A methionine on an exposed strand stands out in the binding site on Ribonuclease P protein component 2. Beside that strand lie a short loop and a helical surface that mixes nonpolar and charged side chains. The binder is an 87-residue miniprotein that lays two helices across this site. All structures and binding outcomes described here come from computation, not measurement.

Target sequence: MAEPKILPPSMRPPKRYIVYEVISDTPVIYGELVNAIWTTTMEFLGELGGAEANIWFVHNTYDAKRQAGIIKCRHDSVEKVRAMLALISVVSESKCMVHILGVTGTIKSAKSKYFSSQEKSE

Starting binder sequence: SPQWNRNMKATGKYQRKTKVVLRKMKKLEERLHALEQAQGGGLGNFEGEIQAIKAELAKLAKIWKMYVDIAEKLVDETVADWYAHNQ

Predicted structure:
């Protein structure tokens, strides 16, 4: 047991994919949405809590027309991330709500269930 | 619309309630950590207060989850209303 401990893939914490949409009175710019989510994360979870949640924006899947995207996080942090998203009521100057469409175990499932068929990037 | 504004106001109420509970939990977690460190370092037996703090954290976690569930439900209702009136 003297070797460096690099956990095998099967022993790494599982991840979850939170699919969300933003309902707003005026269009929300993606960069400002990301900033608002990070600001809310720091306010409610703190730097250590935010790092522990391991939040990652799956930016390639963001659909600006729907204002819908995917956030990846640790499986045991989903409740905290959902709570944080539910607390967002303004992005920049736009009144809004973040609606969670679902949570999946793989990005393939998230895409097929919530971004299927009719939503293609222009 | 009047419904949108009413729902945003209700969501704000639960945002404030959630923030209060979360900040109290963070202070208790800091105090718990300090007591556990002091006990582990041989500075005294704080088991009674440690267990009391753990019990209070469990209560606050239930309240926090209740407020989050309410906020999520309000979001769902707002979205349903929005889609019903949206073109």
């Amino acid at each position: 047991m003297a070797e460096p401990k690099i956990l095998p893939p099967s022993m790494r914490p599982p991840k979850r994919y939170i699919v969300y949409e933003v309902i707003s009175d005026t269009p929300v710019i993606y960069g400002e949405l990301v900033n608002a989510i990070w600001t809310t994360t720091m306010e409610f979870l703190g730097e250590l809590g935010g790092a522990e949640a391991n939040i990652w924006f799956v930016h390639n899947t963001y659909d600006a027309k729907r204002q819908a995207g995917i956030i990846k996080c640790r499986h045991d942090s989903v409740e905290k991330v959902r709570a944080m998203l539910a607390l967002i009521s303004v992005v920049s100057e736009s009144k809004c709500m973040v609606h969670i469409l679902g949570v999946t175990g793989t990005i393939k499932s998230a895409k097929s269930k919530y971004f299927s068929s009719q939503e293609k990037s222009e | 619309s009047p419904q949108w504004n009413r729902n945003m106001k209700a969501t704000g109420k639960y945002q404030r309630k959630t923030k209060v509970v979360l900040r109290k939990m963070k202070k208790l977690e800091e105090r718990l950590h300090a007591l556990e460190q002091a006990q582990g370092g041989g500075l005294g037996n704080f088991e009674g207060e440690i267990q009391a703090i753990k019990a209070e954290l469990a209560k606050l976690a239930k309240i926090w989850k209740m407020y989050v569930d309410i906020a999520e439900k309000l979001v769902d209702e707002t979205v349903a209303d929005w889609y019903a009136h949206n073109q």

Each step alters the running best, initially this starting design, and is compared with it.

## Step 1: K65H

The K65H swap in binder helix 2 leaves predicted binding essentially unchanged. Lys65 forms a salt bridge with target Glu79, whereas histidine only rests against that residue. This suggests that the charge pair contributes little here. The starting design remains the running best.

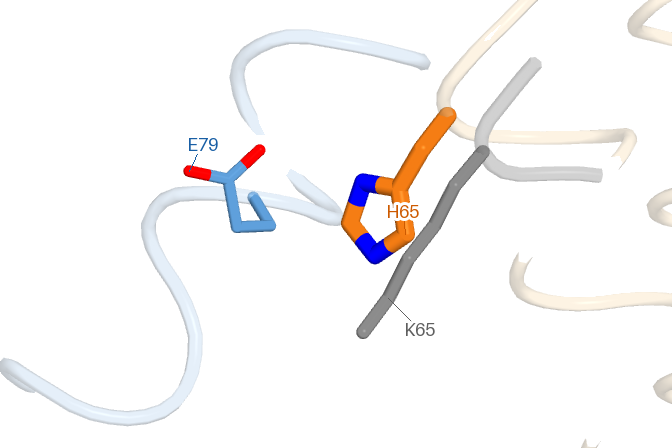
K65H beside target Glu79, with the old side chain in gray, the new one in orange and the target in blue. Here and below, any dashes link polar atoms that lie close in one sampled model; the text counts only contacts that most of the models share.

## Step 2: Q15M and K19T

Together, Q15M and K19T in helix 1 are predicted to be tolerated, with no clear gain. Met15 still lies against target Leu87 but lacks the glutamine's hydrogen bond to its backbone, and Thr19 gives up the lysine's contact with target Phe44. Binder Val75 also loses touch with target His99. These losses may be minor or offset by methionine packing. Neither swap is kept.

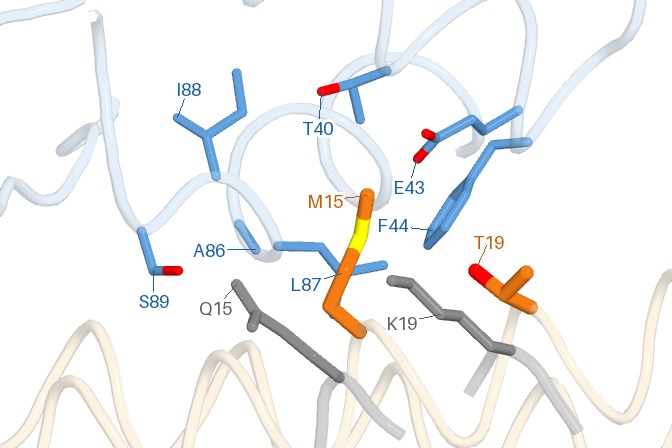
Q15M and K19T with nearby target residues, including Phe44 and Leu87.

## Step 3: T11R

With T11R in helix 1, predicted binding is much stronger. Thr11 simply sits against target Met97. Arginine preserves that contact and adds hydrogen bonds to the backbone of target Ile88 and Cys96. Its length and hydrogen-bond-donating tip probably let it bridge carbonyl oxygens of the loop and strand. Elsewhere, binder Arg23 gains packing with target Phe44, and binder Lys65 with target Glu79. This variant becomes the running best.

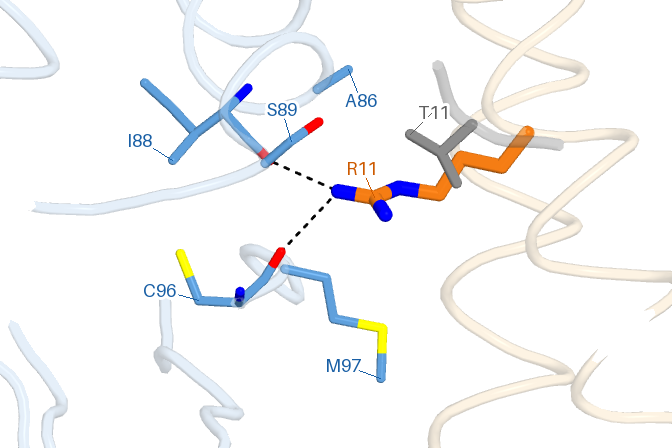
T11R among target Ala86, Ile88, Ser89, Cys96 and Met97.

## Step 4: D76Y

D76Y in helix 2 sharply reduces predicted binding. Asp76 makes a hydrogen bond with target His99, which the tyrosine merely grazes. Binder Lys26 also loses its hydrogen bond to the backbone of target Glu43. A short carboxylate appears to meet the histidine better than a bulky ring does, and Asp76 stays.

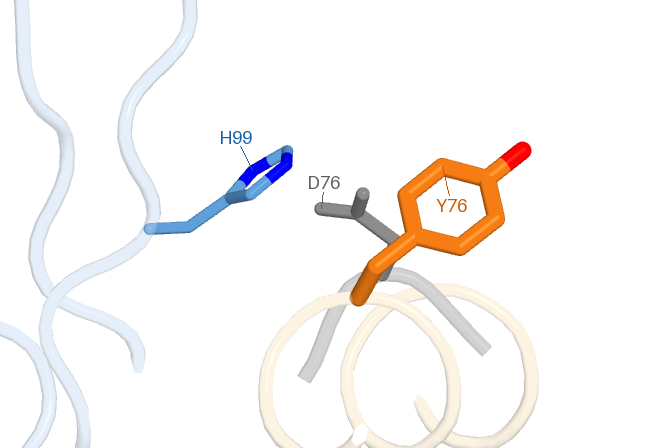
D76Y next to target His99.

## Step 5: R11M

The R11M variant underperforms in silico by a wide margin. Methionine contacts target Leu87 and Met97 but cannot donate hydrogen bonds to the backbone of Ile88 and Cys96. The binder shifts, gaining packing through Trp4, Met8 and Val75. Meanwhile, its Gln15 loses a hydrogen bond to target Ala86, its Lys19 leaves target Leu87, and its Arg23 loses a salt bridge with target Glu43. Nonpolar contact seems a poor substitute for the polar anchor, and Arg11 is retained.

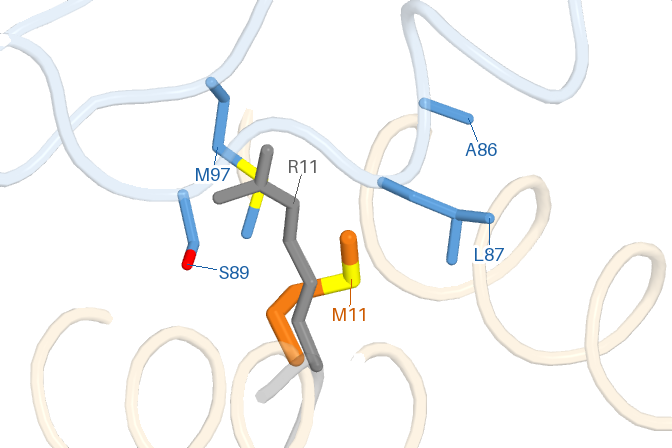
R11M near target Ala86, Leu87, Ser89 and Met97, with the old binder superimposed on the new pose.

## Step 6: R23W

Predicted binding is much weaker with R23W in helix 1. Arg23 pairs with target Glu43 and leans on Phe44, while tryptophan finds no lasting contact. A flexible, positive side chain can probably serve the adjacent acidic and aromatic residues in a way that a rigid ring cannot. The running best keeps Arg23.

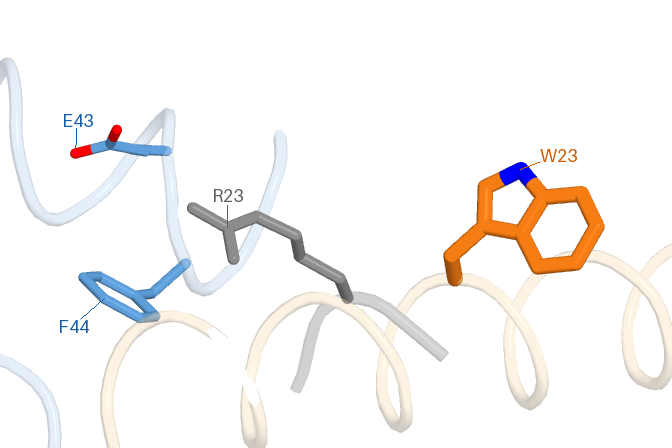
R23W beside target Glu43 and Phe44.

## Step 7: T78L

T78L in helix 2 is predicted to be advantageous. Both side chains touch target Met97, but leucine is larger and wholly nonpolar, so it plausibly covers the methionine better. Binder Tyr83 also gains packing against target Glu21 and Ile23. Leu78 joins Arg11 in the running best.

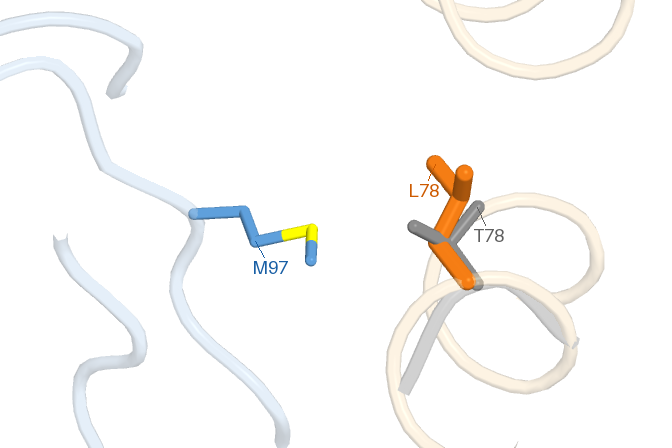
T78L against target Met97.

## Step 8: N86R

N86R, in the loop at the binder's C terminus, makes predicted binding far weaker. Neither side chain steadily contacts the target, so local contacts do not explain the result. Farther away, binder Val79 gains target Ile23, but binder Arg11 and Arg23 lose their packing with target Met97 and Phe44, respectively. The hydrogen bond from binder Lys26 to target Glu43 also disappears. The swap is dropped.

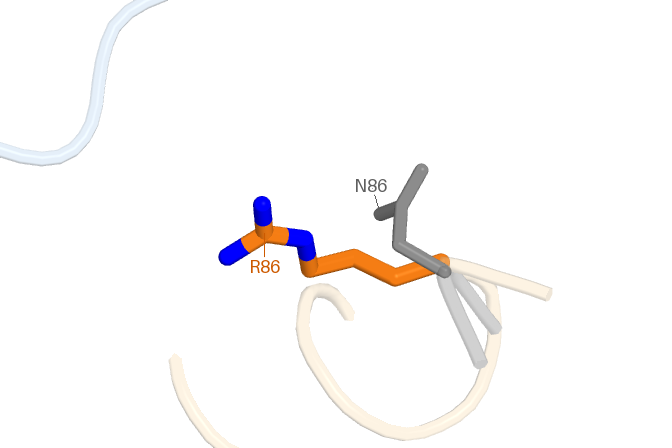
N86R, with no target residue close enough to be drawn.

## Step 9: E72A and V75N

Combining E72A and V75N in helix 2 is predicted to be highly damaging. Glu72 lies along target Arg82 and forms a salt bridge with it, whereas alanine only brushes target Ala86. Asn75 trades the valine's contact with target His99 for a hydrogen bond to the backbone of target Val98.

The binder shifts and finds some new packing, but its Gln15 loses the bond to target Ala86 and its Lys19 leaves target Phe44 and Leu87. Either swap or both could be responsible, and neither is carried forward.

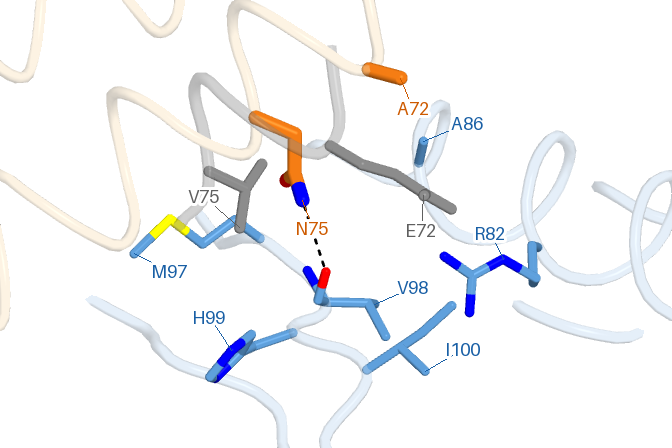
E72A and V75N with target residues including Arg82, Ala86, Val98 and His99.

## Step 10: R11N

After the R11N swap, predicted binding is greatly reduced. Asparagine only skims target Ala86 and Leu87, giving up the arginine's contacts with Ile88, Cys96 and Met97. Binder Tyr83 also loses packing with target Glu21. Taken with threonine and methionine, this suggests that position 11 needs both reach and hydrogen-bond donors. Arg11 stays.

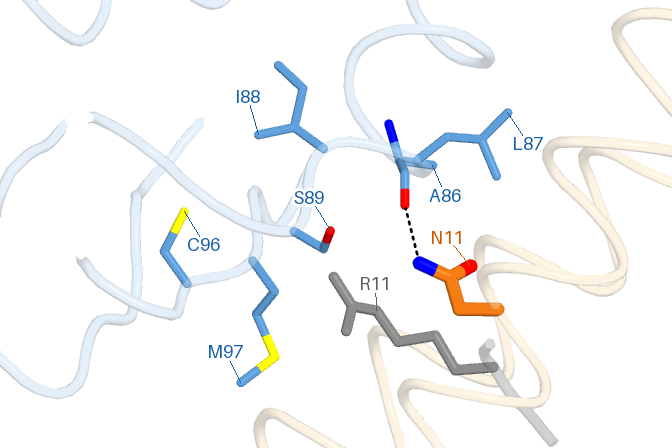
R11N near target residues including Ala86, Leu87, Ile88, Cys96 and Met97.

## Step 11: V75E

V75E substantially underperforms the running best in silico. Glutamate lies against target His99 much as valine does, and binder Glu29 gains a salt bridge with target Lys80. However, binder Arg11 loses its hydrogen bonds to target Ile88 and Cys96. The new carboxylate may draw the arginine away or be costly to bury. Val75 is retained.

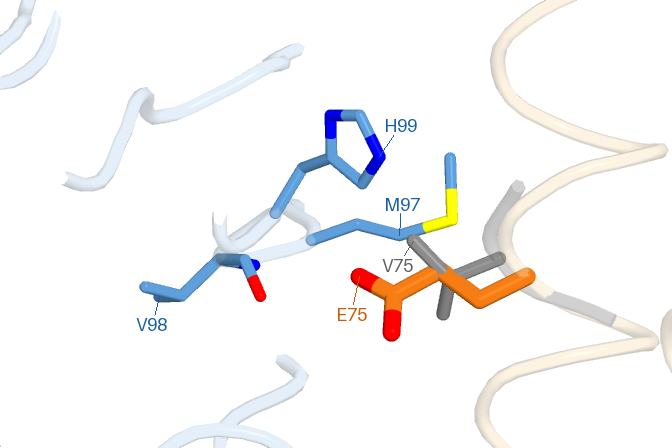
V75E beside target Met97, Val98 and His99.

## Step 12: H85E

With H85E at the end of helix 2, predicted binding is about the same. Neither histidine nor glutamate holds a contact with the target, consistent with a position outside the interface. The running best is unchanged.

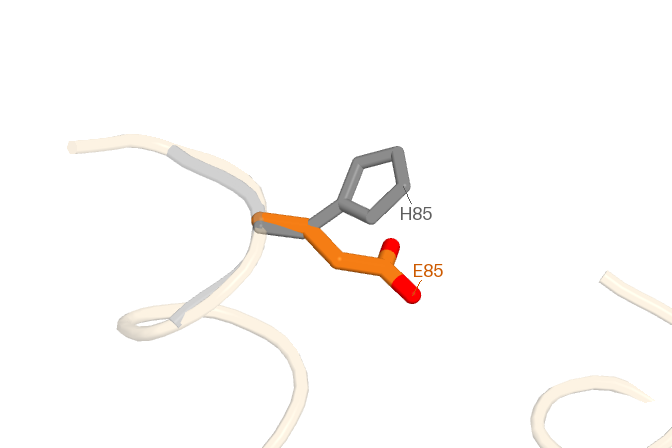
H85E, with no target residue within drawing range.

## Step 13: E29D

E29D in helix 1 is predicted to be very damaging. Glu29 lightly touches target Lys80, while aspartate, with the same charge but one carbon fewer, makes no stable contact. Binder Trp64 also loses target Glu79, and binder Tyr83 loses target Ile23. Reach may matter, although so faint a contact hardly explains the size of the effect. Glu29 stays.

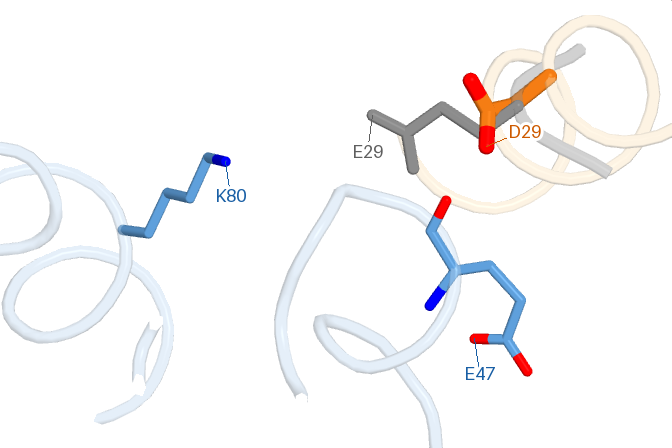
E29D near target Glu47 and Lys80.

## Step 14: E77L

The E77L swap in helix 2 gives much weaker predicted binding. Neither residue engages the target steadily, so the contacts offer no explanation. Replacing a charge with an exposed nonpolar group may disfavor the binder's own structure. The swap is not kept.

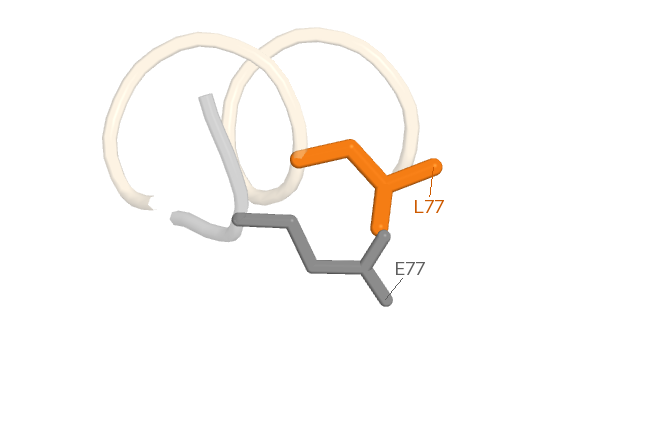
E77L, with no target residue near enough to appear.

## Step 15: T18L

T18L in helix 1 improves predicted binding. Thr18 touches target Leu87, and leucine extends that contact to Ala83, probably filling this nonpolar patch more completely. Binder Trp4 also gains contact with target Met97, and binder Val68 with target Arg82. Leu18 enters the running best.

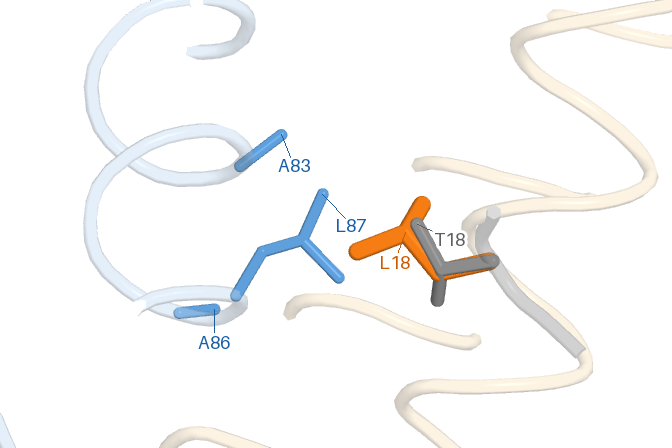
T18L facing target Ala83, Ala86 and Leu87.

## Step 16: W64Y and A71I

A variant carrying W64Y and A71I in helix 2 outperforms the running best in silico. Tyrosine keeps the tryptophan's contacts with target Glu79, Lys80 and Ala83. Ile71 settles against target Ala86, which the alanine scarcely reaches. Filling that gap is a plausible benefit, but the effects of the two swaps cannot be separated. Both are carried forward.

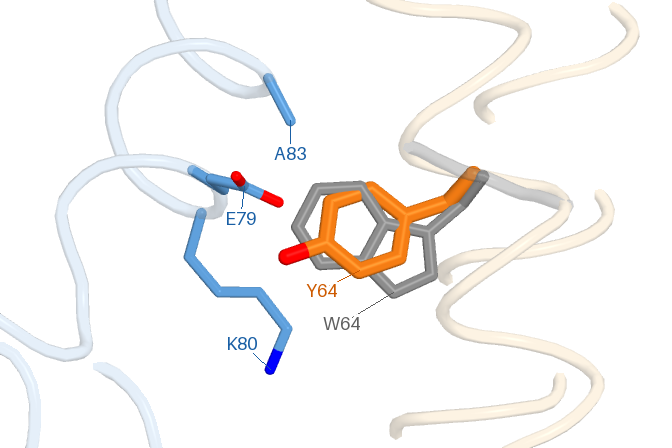
W64Y beside target Glu79, Lys80 and Ala83.

## Step 17: Y64M

Y64M leaves predicted binding effectively unchanged. Methionine covers target Glu79, Lys80 and Ala83 as tyrosine does, and binder Leu22 gains contact with target Ala83 and Met84. An aromatic ring therefore seems unnecessary at position 64. With no clear improvement, the running best keeps Tyr64.

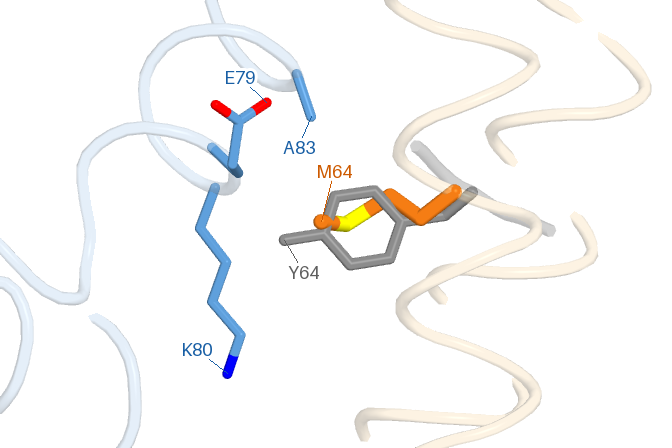
Y64M against target Glu79, Lys80 and Ala83.

## Step 18: L22A and K26R

The paired swaps L22A and K26R in helix 1 are predicted to be tolerated, without advantage. Ala22 still touches target Phe44. Arg26 retains the lysine's hydrogen bond to the backbone of target Glu43 and adds one to that of Met42, while its packing moves from Phe44 and Leu45 to Leu45 and Gly46. The swaps may each be neutral or may cancel out. Neither is adopted.

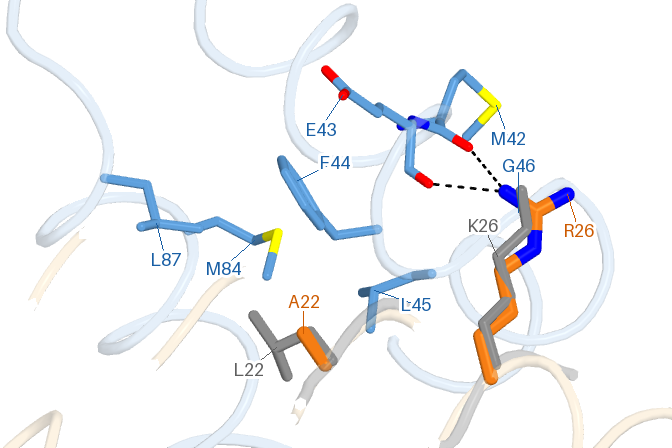
L22A and K26R with target residues including Met42, Glu43, Phe44, Leu45 and Gly46.

## The best design and what the target favors

The best design of the series carries T11R, T18L, W64Y, A71I and T78L. Its predicted binding is far stronger than that of the starting design, and its interface is modelled with confidence.

Final binder sequence: SPQWNRNMKARGKYQRKLKVVLRKMKKLEERLHALEQAQGGGLGNFEGEIQAIKAELAKLAKIYKMYVDIIEKLVDELVADWYAHNQ

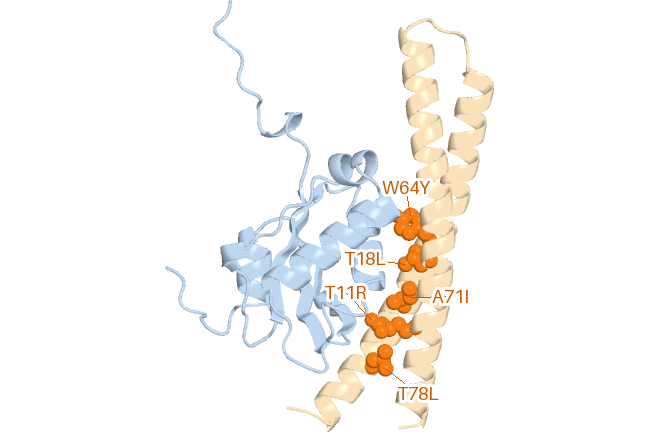
The final complex, with the target in pale blue, the binder in pale orange and side chains that differ from the start as orange spheres.

The predictions most clearly favor arginine at binder position 11, where it reaches the backbone of target Ile88 and Cys96 while lying against Met97. They also favor sizeable nonpolar side chains: leucine at 78 on target Met97, and leucine at 18 on target Ala83 and Leu87. Isoleucine at 71, over target Ala86, is favored in combination with tyrosine or methionine at 64.

Around this core, the favored design matches the target's polar groups. Binder Arg23 meets target Glu43, binder Glu29 meets target Lys80, and binder Asp76 meets target His99. Binder Glu72 pairs with target Arg82, although its separate contribution is untested.

The predictions disfavor short or nonpolar residues at binder position 11, bulky aromatics in place of Arg23 or Asp76, a shorter acid at 29 and a negative charge in place of Val75. They accept the particular swaps tried at 15, 19, 22, 26, 65 and 85, some tested only in pairs. They also favor keeping binder Glu77 and Asn86, so a position without target contacts should not be assumed free to change.